Substitutions in a nanobody against a Flavobacteriales sorting domain protein

The target is the secretion system C-terminal sorting domain-containing protein from a Flavobacteriales bacterium.

Target sequence: MDSSEIDLRISPNPANDYINVEVDFKSQPSEIVLISERGYIYFKKDISSIRSSQEFTVDISTVPAGKYLVTVVNGKTYTTPQKLVVVR

Starting nanobody, numbered sequentially along the chain: QVQLQESGGGLVQAGGSLRLSCAASGSTFSILLMGWYRQAPGKEREFVAAIIGETITMYADSVKGRFTISRDNAKNTVYLQMNSLKPEDTAVYYCAVLLVDGSLKFYWGQGTQVTVSS

Computed backbone of the complex, before any changes:
């Protein structure tokens, strides 16, 4: 990961019903987004109340098993997408 | 408001090649995803290929090994190199982008026809 990019860390991976997320934005994050391997947004959640570097939990129990890319956005840019495997 | 300009479609014989282009203009928002989707008459639109986050590529299983997606970030232009074309690739191909504009919805081009004759 390039140190000049906005960091996103997620765990566990593989995941089941939840992920723990830490995001290091220079500005306030707006949403966390899961993009399926077929290019669809399966999940997004407003995280605008979360401060940078704060760890938080996202409930993904509604997300089907599969491979995803996870990113955090803020209306200007996005974190480097991270791979996530959801198992059921 | 983003505008998408697609080009490169046409008629080609099976086994031939085409290269699609789509230029995105008029947006001040970052583009999270640029991709290609296709729709044959009477069928649902289906995913073909996308670039996410400028470097991560994804392909539908039906096109892996035959199609290559690339992006010119300076021009906000996405390309789809289509090799070894088959009659079942016949469809209208739509360019799509996903902007980090607070709505996170897809913006679609008008489509370009690709016809592969046997």
């Amino acid at each position: 990961m390039d140190s000049s990019e906005i960091d996103l860390r997620i765990s566990p991976n593989p995941a089941n019903d939840y992920i723990n997320v830490e995001v290091d934005f220079k500005s306030q994050p707006s949403e966390i987004v899961l993009i399926s391997e077929r290019g669809y947004i399966y999940f997004k959640k407003d995280i605008s109340s979360i401060r940078s570097s704060q760890e938080f939990t996202v409930d993904i129990s509604t997300v089907p098993a599969g491979k995803y890319l996870v990113t955090v956005v803020n209306g200007k840019t996005y974190t480097t997408p991270q791979k996530l495997v959801v198992v059921r | 408001q983003v505008q998408l300009q697609e080009s490169g479609g046409g008629l080609v014989q099976a086994g031939g090649s085409l290269r699609l282009s789509c230029a995105a203009s008029g947006s001040t928002f970052s583009i999270l995803l640029m991709g290609w989707y296709r729709q044959a008459p009477g069928k649902e639109r289906e995913f073909v290929a996308a670039i996410i986050g400028e470097t991560i590529t994804m392909y539908a299983d039906s096109v892996k090994g035959r199609f290559t997606i690339s992006r010119d970030n300076a021009k906000n232009t996405v390309y789809l190199q289509m090799n070894s074309l088959k009659p079942e690739d016949t469809a209208v191909y739509y360019c799509a982008v996903l902007l980090v504009d607070g709505s996170l919805k897809f913006y679609w081009g008008q489509g370009t026809q690709v016809t592969v004759s046997s």

All structures, and the direction of every change in binding, are computed predictions that no measurement has confirmed.

Trial 1. Val100Ala gives a predicted loss against the starting design. In CDR3, valine rests against target Val73, Lys76, Thr77 and Tyr78. Alanine packs only against Thr77, though its main chain hydrogen bonds to those of target Gly75 and Lys76. These bonds apparently do not repay the lost packing.

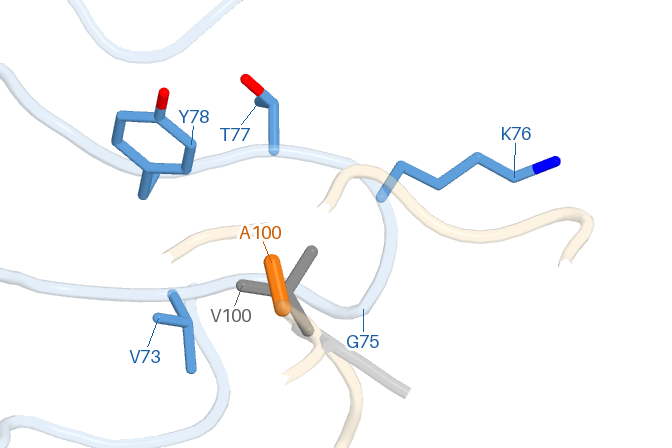
Val100Ala beside target Val73 and Gly75 to Tyr78, with the old side chain gray, the new one orange and target residues blue. The close-ups each come from a single predicted structure, whose polar contacts are dashed; a bond that most other predictions lack is treated as absent in the text.

Trial 2. Ser30Phe/Ile56Ser/Leu104Asp ranks worse than the start. Binder Phe30 cannot make serine's hydrogen bond to the target Lys76 backbone, and Ser56 in CDR2 no longer reaches target Leu69. Binder Asp104 trades packing against target Ile41 for a salt bridge with Lys44. The losses seem to outweigh that charge pair, but their shares cannot be separated.

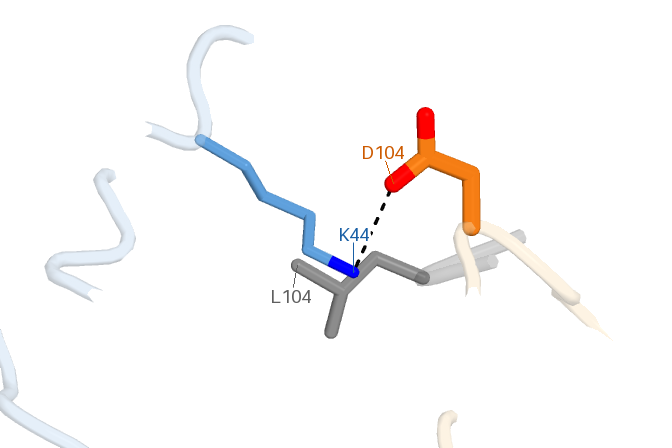
Leu104Asp and target Lys44, with the old binder superposed on the new pose.

Trial 3. Leu33Trp leaves computed binding about level and is not kept. This CDR1 leucine touches target Gly39; tryptophan also reaches Arg38 and hydrogen bonds to the Glu37 backbone. Other contacts come and go, with binder Ile56 leaving target Pro81, so the changes may cancel.

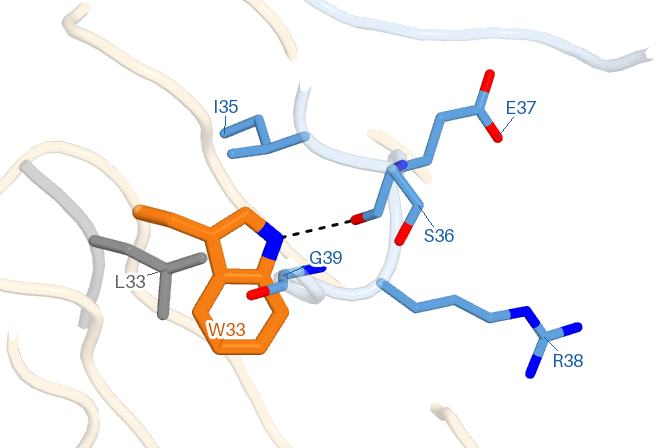
Leu33Trp alongside target Ile35 to Gly39.

Trial 4. With Met58Tyr, computed binding goes down sharply. The CDR2 methionine lies against target Glu37, and the variant cannot be placed reliably on the target. A rigid ring may not fit where a flexible chain does, though there are no new contacts to test that idea.

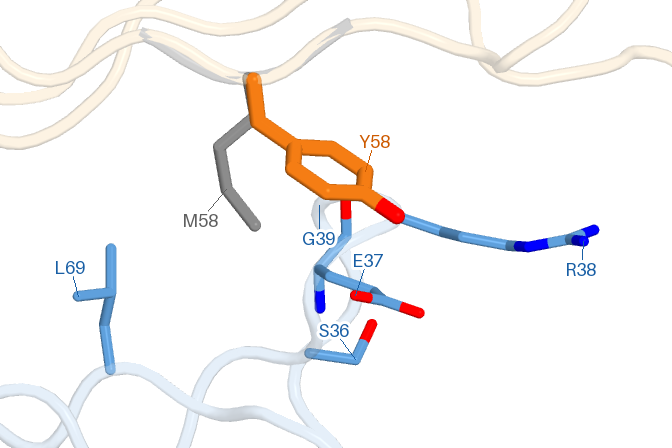
Met58Tyr overlaid on the earlier pose, near target Glu37, Arg38 and Leu69.

Trial 5. Leu32Phe/Gly53Asn/Leu98Phe brings a large predicted loss. Binder Leu32 sits against target Ile35, Thr71 and Tyr78, Leu98 meets target Ile41, and Gly53 skims target Tyr78 and Pro81. No dependable pose emerges. Every replacement is larger, so crowding is plausible, but none can be singled out.

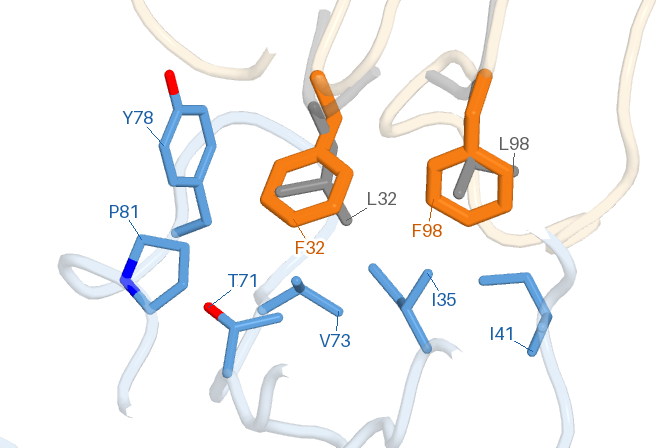
Leu32Phe and Leu98Phe among target Ile35, Ile41, Thr71 and Tyr78.

Trial 6. Leu104Val gives a predicted gain and becomes the best design so far. Valine keeps this CDR3 position's contact with target Ile41 and adds Val33, while its backbone hydrogen bonds to target Glu31 and Lys44. Binder Leu98 now reaches target Ile35, and the Gly102 backbone bonds to target Ser30, although binder Ser103 gives up its bond to Lys44. The shorter, beta-branched side chain probably lets the loop settle closer to the target's strands.

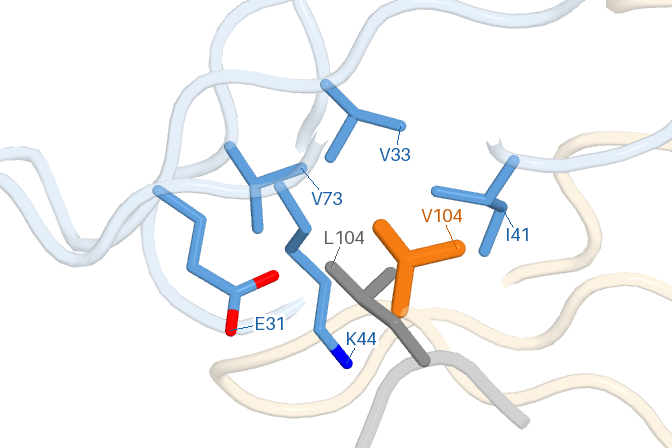
Leu104Val with target Glu31, Val33, Ile41 and Lys44.

Trial 7. Thr28Pro/Gly102Val/Val104Ser ranks far worse than the Leu104Val design. Beforehand, binder Thr28 touches target Lys76, Gly102 bonds through its backbone to target Ser30 and Gly75, and Val104 covers target Val33 and Ile41. The variant has no trustworthy placement. Lost hydrophobic packing or a more restricted backbone could each contribute.

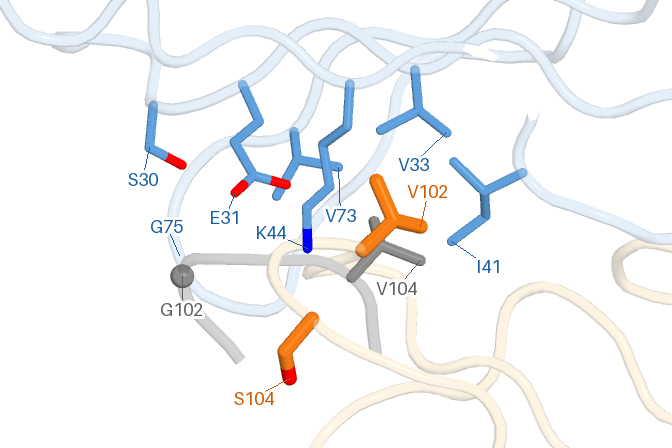
Gly102Val and Val104Ser overlaid on the earlier pose, near target Ser30, Val33, Ile41 and Gly75.

Trial 8. For Ile52Leu the predicted effect is neutral, and isoleucine stays. Either side chain at this CDR2 position meets target Leu69, and leucine also reaches Pro81. This hydrophobic patch seems to accept both shapes.

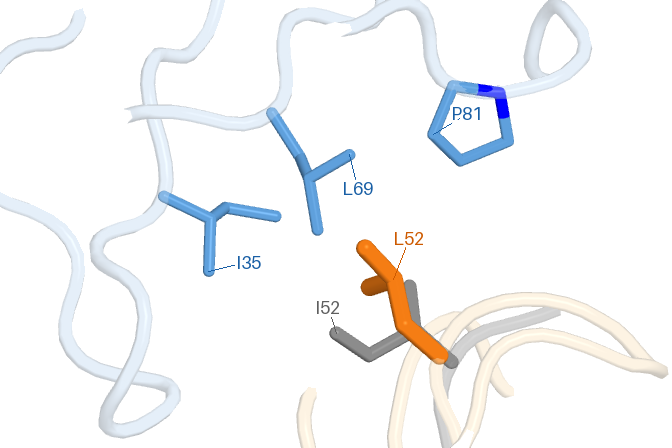
Ile52Leu facing target Ile35, Leu69 and Pro81.

Trial 9. Val100Ala, now on the Leu104Val background, is expected to reduce affinity greatly. Packing against target Val73 and Lys76 gives way to contact with Tyr78 and a main-chain bond with Gly75. Binder Ile31, Leu33 and Leu98 also lose contacts, suggesting that the smaller side chain disturbs the seating of both CDR1 and CDR3.

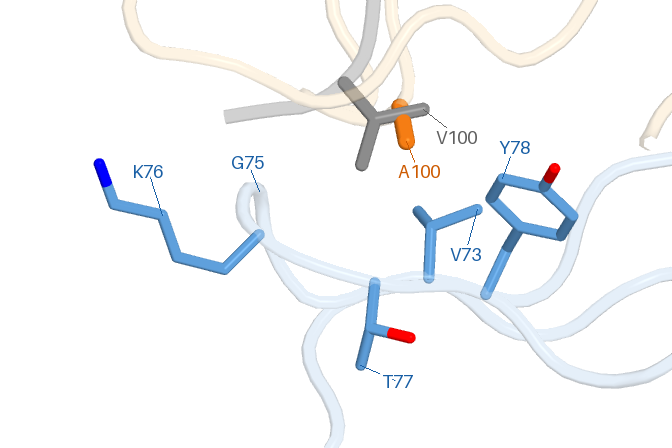
Val100Ala in the Leu104Val background, with target Val73, Gly75, Lys76 and Tyr78.

Trial 10. The predicted effect of Leu32Glu is strongly negative. This CDR1 leucine nestles against target Ile35, Thr71 and Tyr78, and no convincing complex is found with glutamate. Burying a carboxylate on that largely nonpolar surface would probably strip its water without supplying a countercharge.

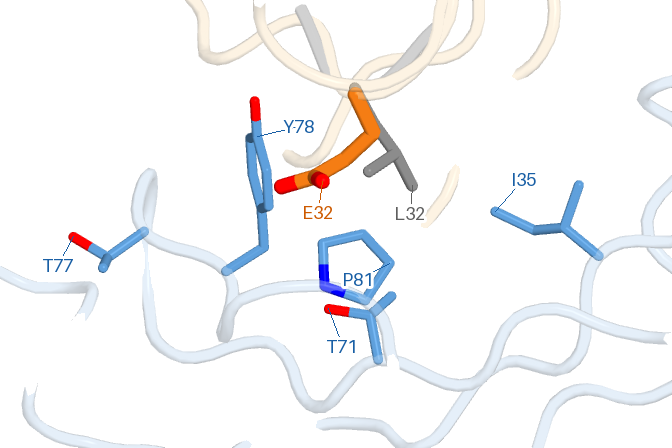
Leu32Glu overlaid on the earlier pose, against target Ile35, Thr71 and Tyr78.

Trial 11. Ser30Leu ranks far worse than the best design so far. The binder's serine hydrogen bonds to the target Lys76 backbone. Leucine keeps the packing against target Lys76 and Tyr78 and adds Thr77, but has no hydroxyl, and backbone bonds from binder Ile31 and Gly102 also disappear. As with phenylalanine in trial 2, hydrophobic bulk seems a poor exchange for a small hydrogen bond donor.

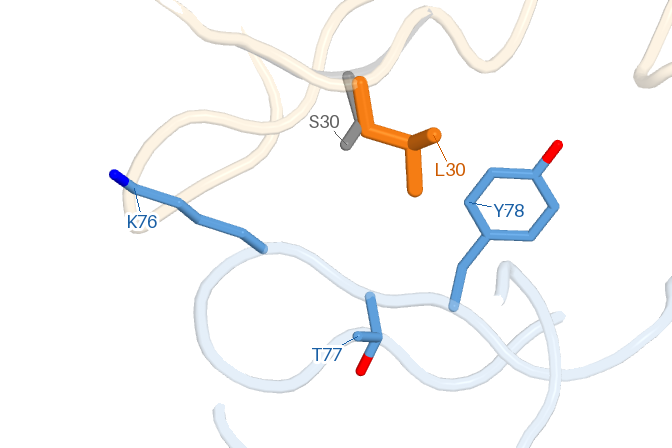
Ser30Leu next to target Lys76, Thr77 and Tyr78.

Trial 12. Computed binding goes down with Leu32Phe/Met58Glu/Phe106Leu. Binder Phe32 retains leucine's partners and adds target Pro81, while position 106 only grazes the target either way. Binder Glu58, however, puts a negative charge near target Glu37, where methionine had packed. Repulsion is a likely cause, though it is not tested alone.

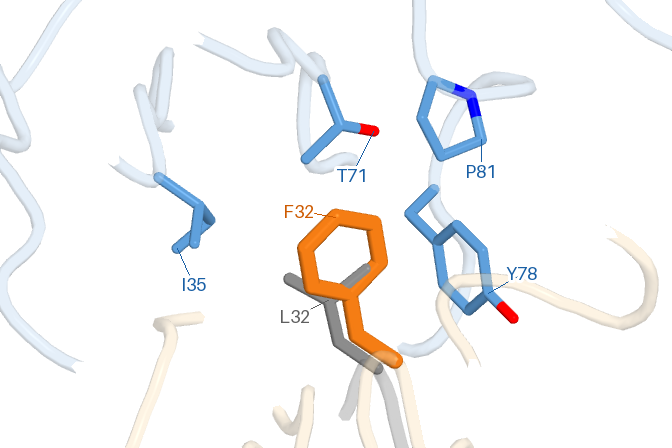
Leu32Phe with target Ile35, Thr71, Tyr78 and Pro81.

Trial 13. Val100Ala/Gly102Arg/Ser103Arg is expected to enhance affinity, and all three join Leu104Val in the best design so far. Binder Arg103 forms a salt bridge with target Glu31, which serine hardly reached, and Arg102 lies against target Ser30 and Gly75. Binder Ala100 now combines main-chain bonds to target Gly75 and Lys76 with packing against Val73, Thr77 and Tyr78. The binder's Ser30 gains hydrogen bonds to the same target loop, while its Ile31, Leu33 and Tyr37 lose contacts. Since alanine alone ranks worse in both earlier attempts, the arginines presumably either outweigh its cost or reseat CDR3 so that it fits.

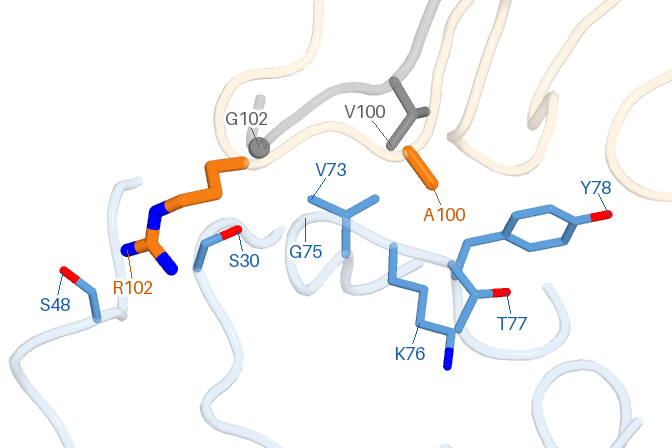
Val100Ala and Gly102Arg with target Ser30, Val73 and Gly75 to Tyr78.

Trial 14. Ala100Tyr produces a large predicted loss against this new design. Tyrosine touches target Val73 and the whole stretch from Gly75 to Tyr78, and hydrogen bonds to the Lys76 backbone. Yet alanine's main-chain pairing is gone, as are the bonds from binder Ser30 to target Lys76. The ring probably props the backbones apart.

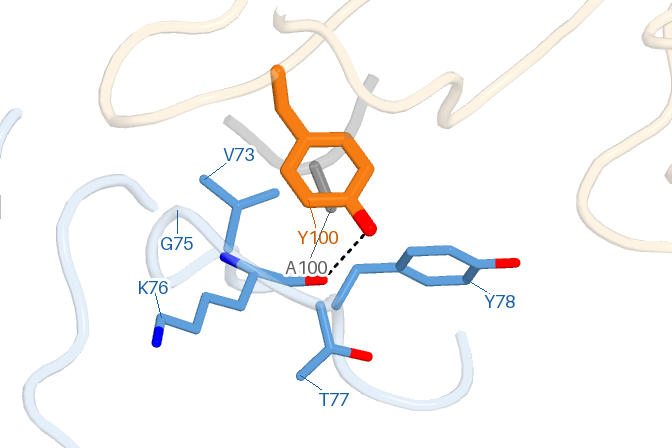
Ala100Tyr beside target Val73 and Gly75 to Tyr78.

Trial 15. Arg102Asn ranks worse, so arginine stays. Arginine packs against target Ser30 and Gly75 and bonds to that serine through its backbone, whereas asparagine merely brushes the area. With no salt bridge seen here, arginine's advantage may lie in its reach.

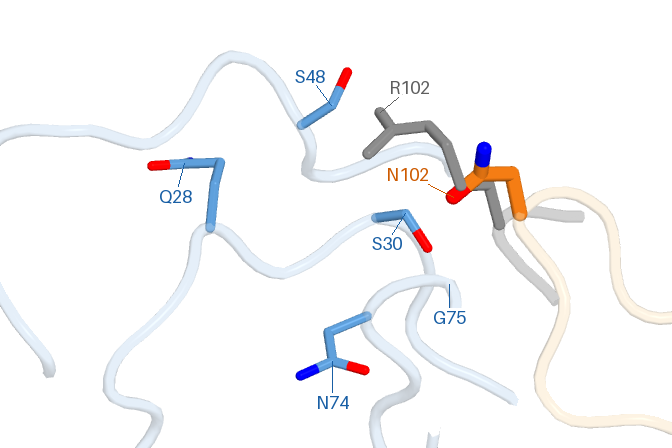
Arg102Asn near target Ser30, Asn74 and Gly75.

Trial 16. Ile56Lys/Met58Tyr/Arg102Gly sends computed binding steeply down. Binder Ile56 and Met58 had shared target Leu69, also touching Pro81 and Glu37 respectively, and the variant's pose is too uncertain to read. Met58Tyr might suffice, given trial 4, but a charge on the hydrophobic patch and the loss of binder Arg102's packing could add to it.

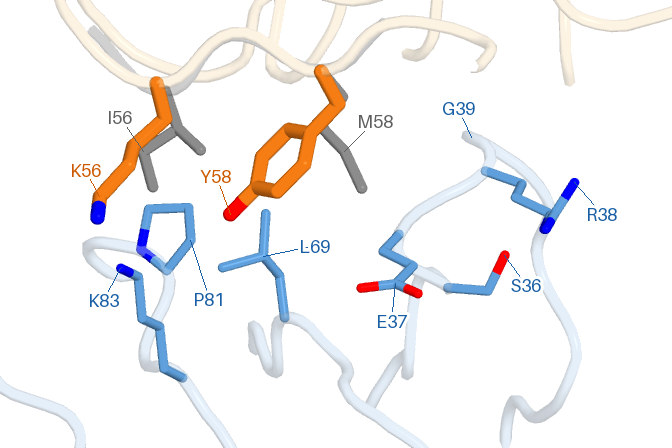
Met58Tyr and Ile56Lys overlaid on the earlier pose, near target Glu37, Leu69, Pro81 and Lys83.

Trial 17. Asp101Glu has a positive predicted effect and is kept. Both acidic residues sit in CDR3 at the fringe of the interface, scarcely touching target Ser30, Val73 and Gly75. These contacts do not explain the result.

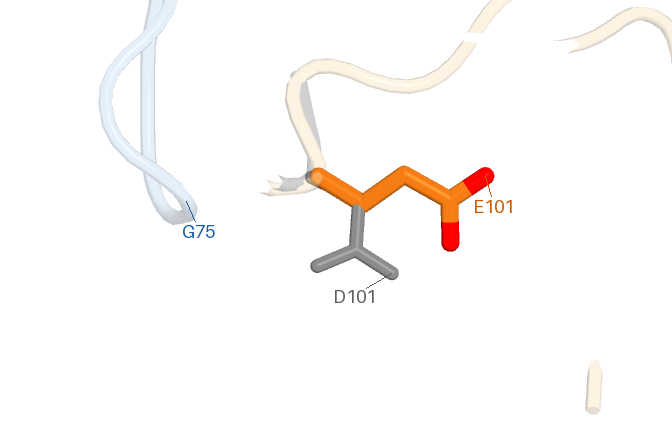
Asp101Glu near target Gly75.

The best design overall carries Val100Ala/Asp101Glu/Gly102Arg/Ser103Arg/Leu104Val, all in CDR3. It ranks far better than the start, and its interface is predicted with confidence.

Final sequence: QVQLQESGGGLVQAGGSLRLSCAASGSTFSILLMGWYRQAPGKEREFVAAIIGETITMYADSVKGRFTISRDNAKNTVYLQMNSLKPEDTAVYYCAVLLAERRVKFYWGQGTQVTVSS

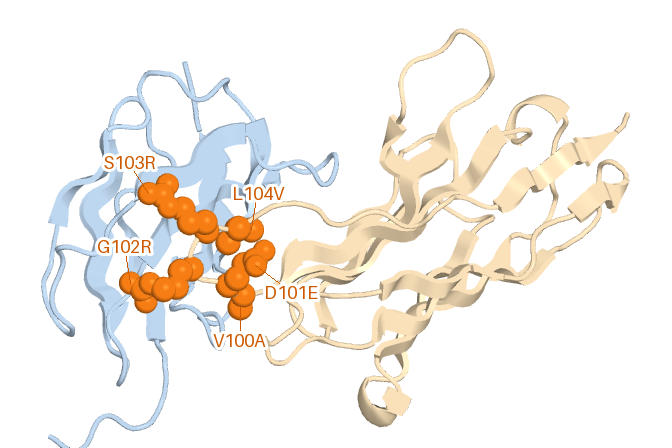
The final complex, with the target pale blue, the binder pale orange and side chains that differ from the start as orange spheres.

For this target, the predictions favor a binder that lies close against the Gly75 to Tyr78 loop and covers the neighboring hydrophobic surface with aliphatic side chains. At the loop, they favor a hydrogen-bonding serine at binder position 30 and a compact residue at 100: valine when Gly102 and Ser103 are present, with alanine succeeding only alongside the arginines. On the hydrophobic surface, binder Leu32 meets target Ile35, Thr71 and Tyr78, and binder Leu98 meets Ile35 and Ile41. In CDR2, isoleucine or leucine at 52, Ile56 and Met58 gather around target Leu69. The binder's framework Tyr37 and Phe47 cover target Arg38 to Tyr40, though neither is varied.

In CDR3, the predictions prefer valine to leucine at 104, arginine to asparagine at 102, and glutamate to aspartate at 101. Binder Arg103 finds an acidic partner, target Glu31 at first and Asp46 in the final model, but its own contribution is never isolated. The predictions argue against hydrophobic bulk at binder position 30, a negative charge at 32, and tyrosine at 58 or 100. Less certainly, because they appear only in combinations, they also disfavor an acid at 58, phenylalanine at 32 and polar residues at 56 or 104. Extra side-chain contact at the target loop does not appear to compensate for losing hydrogen bonds to its backbone.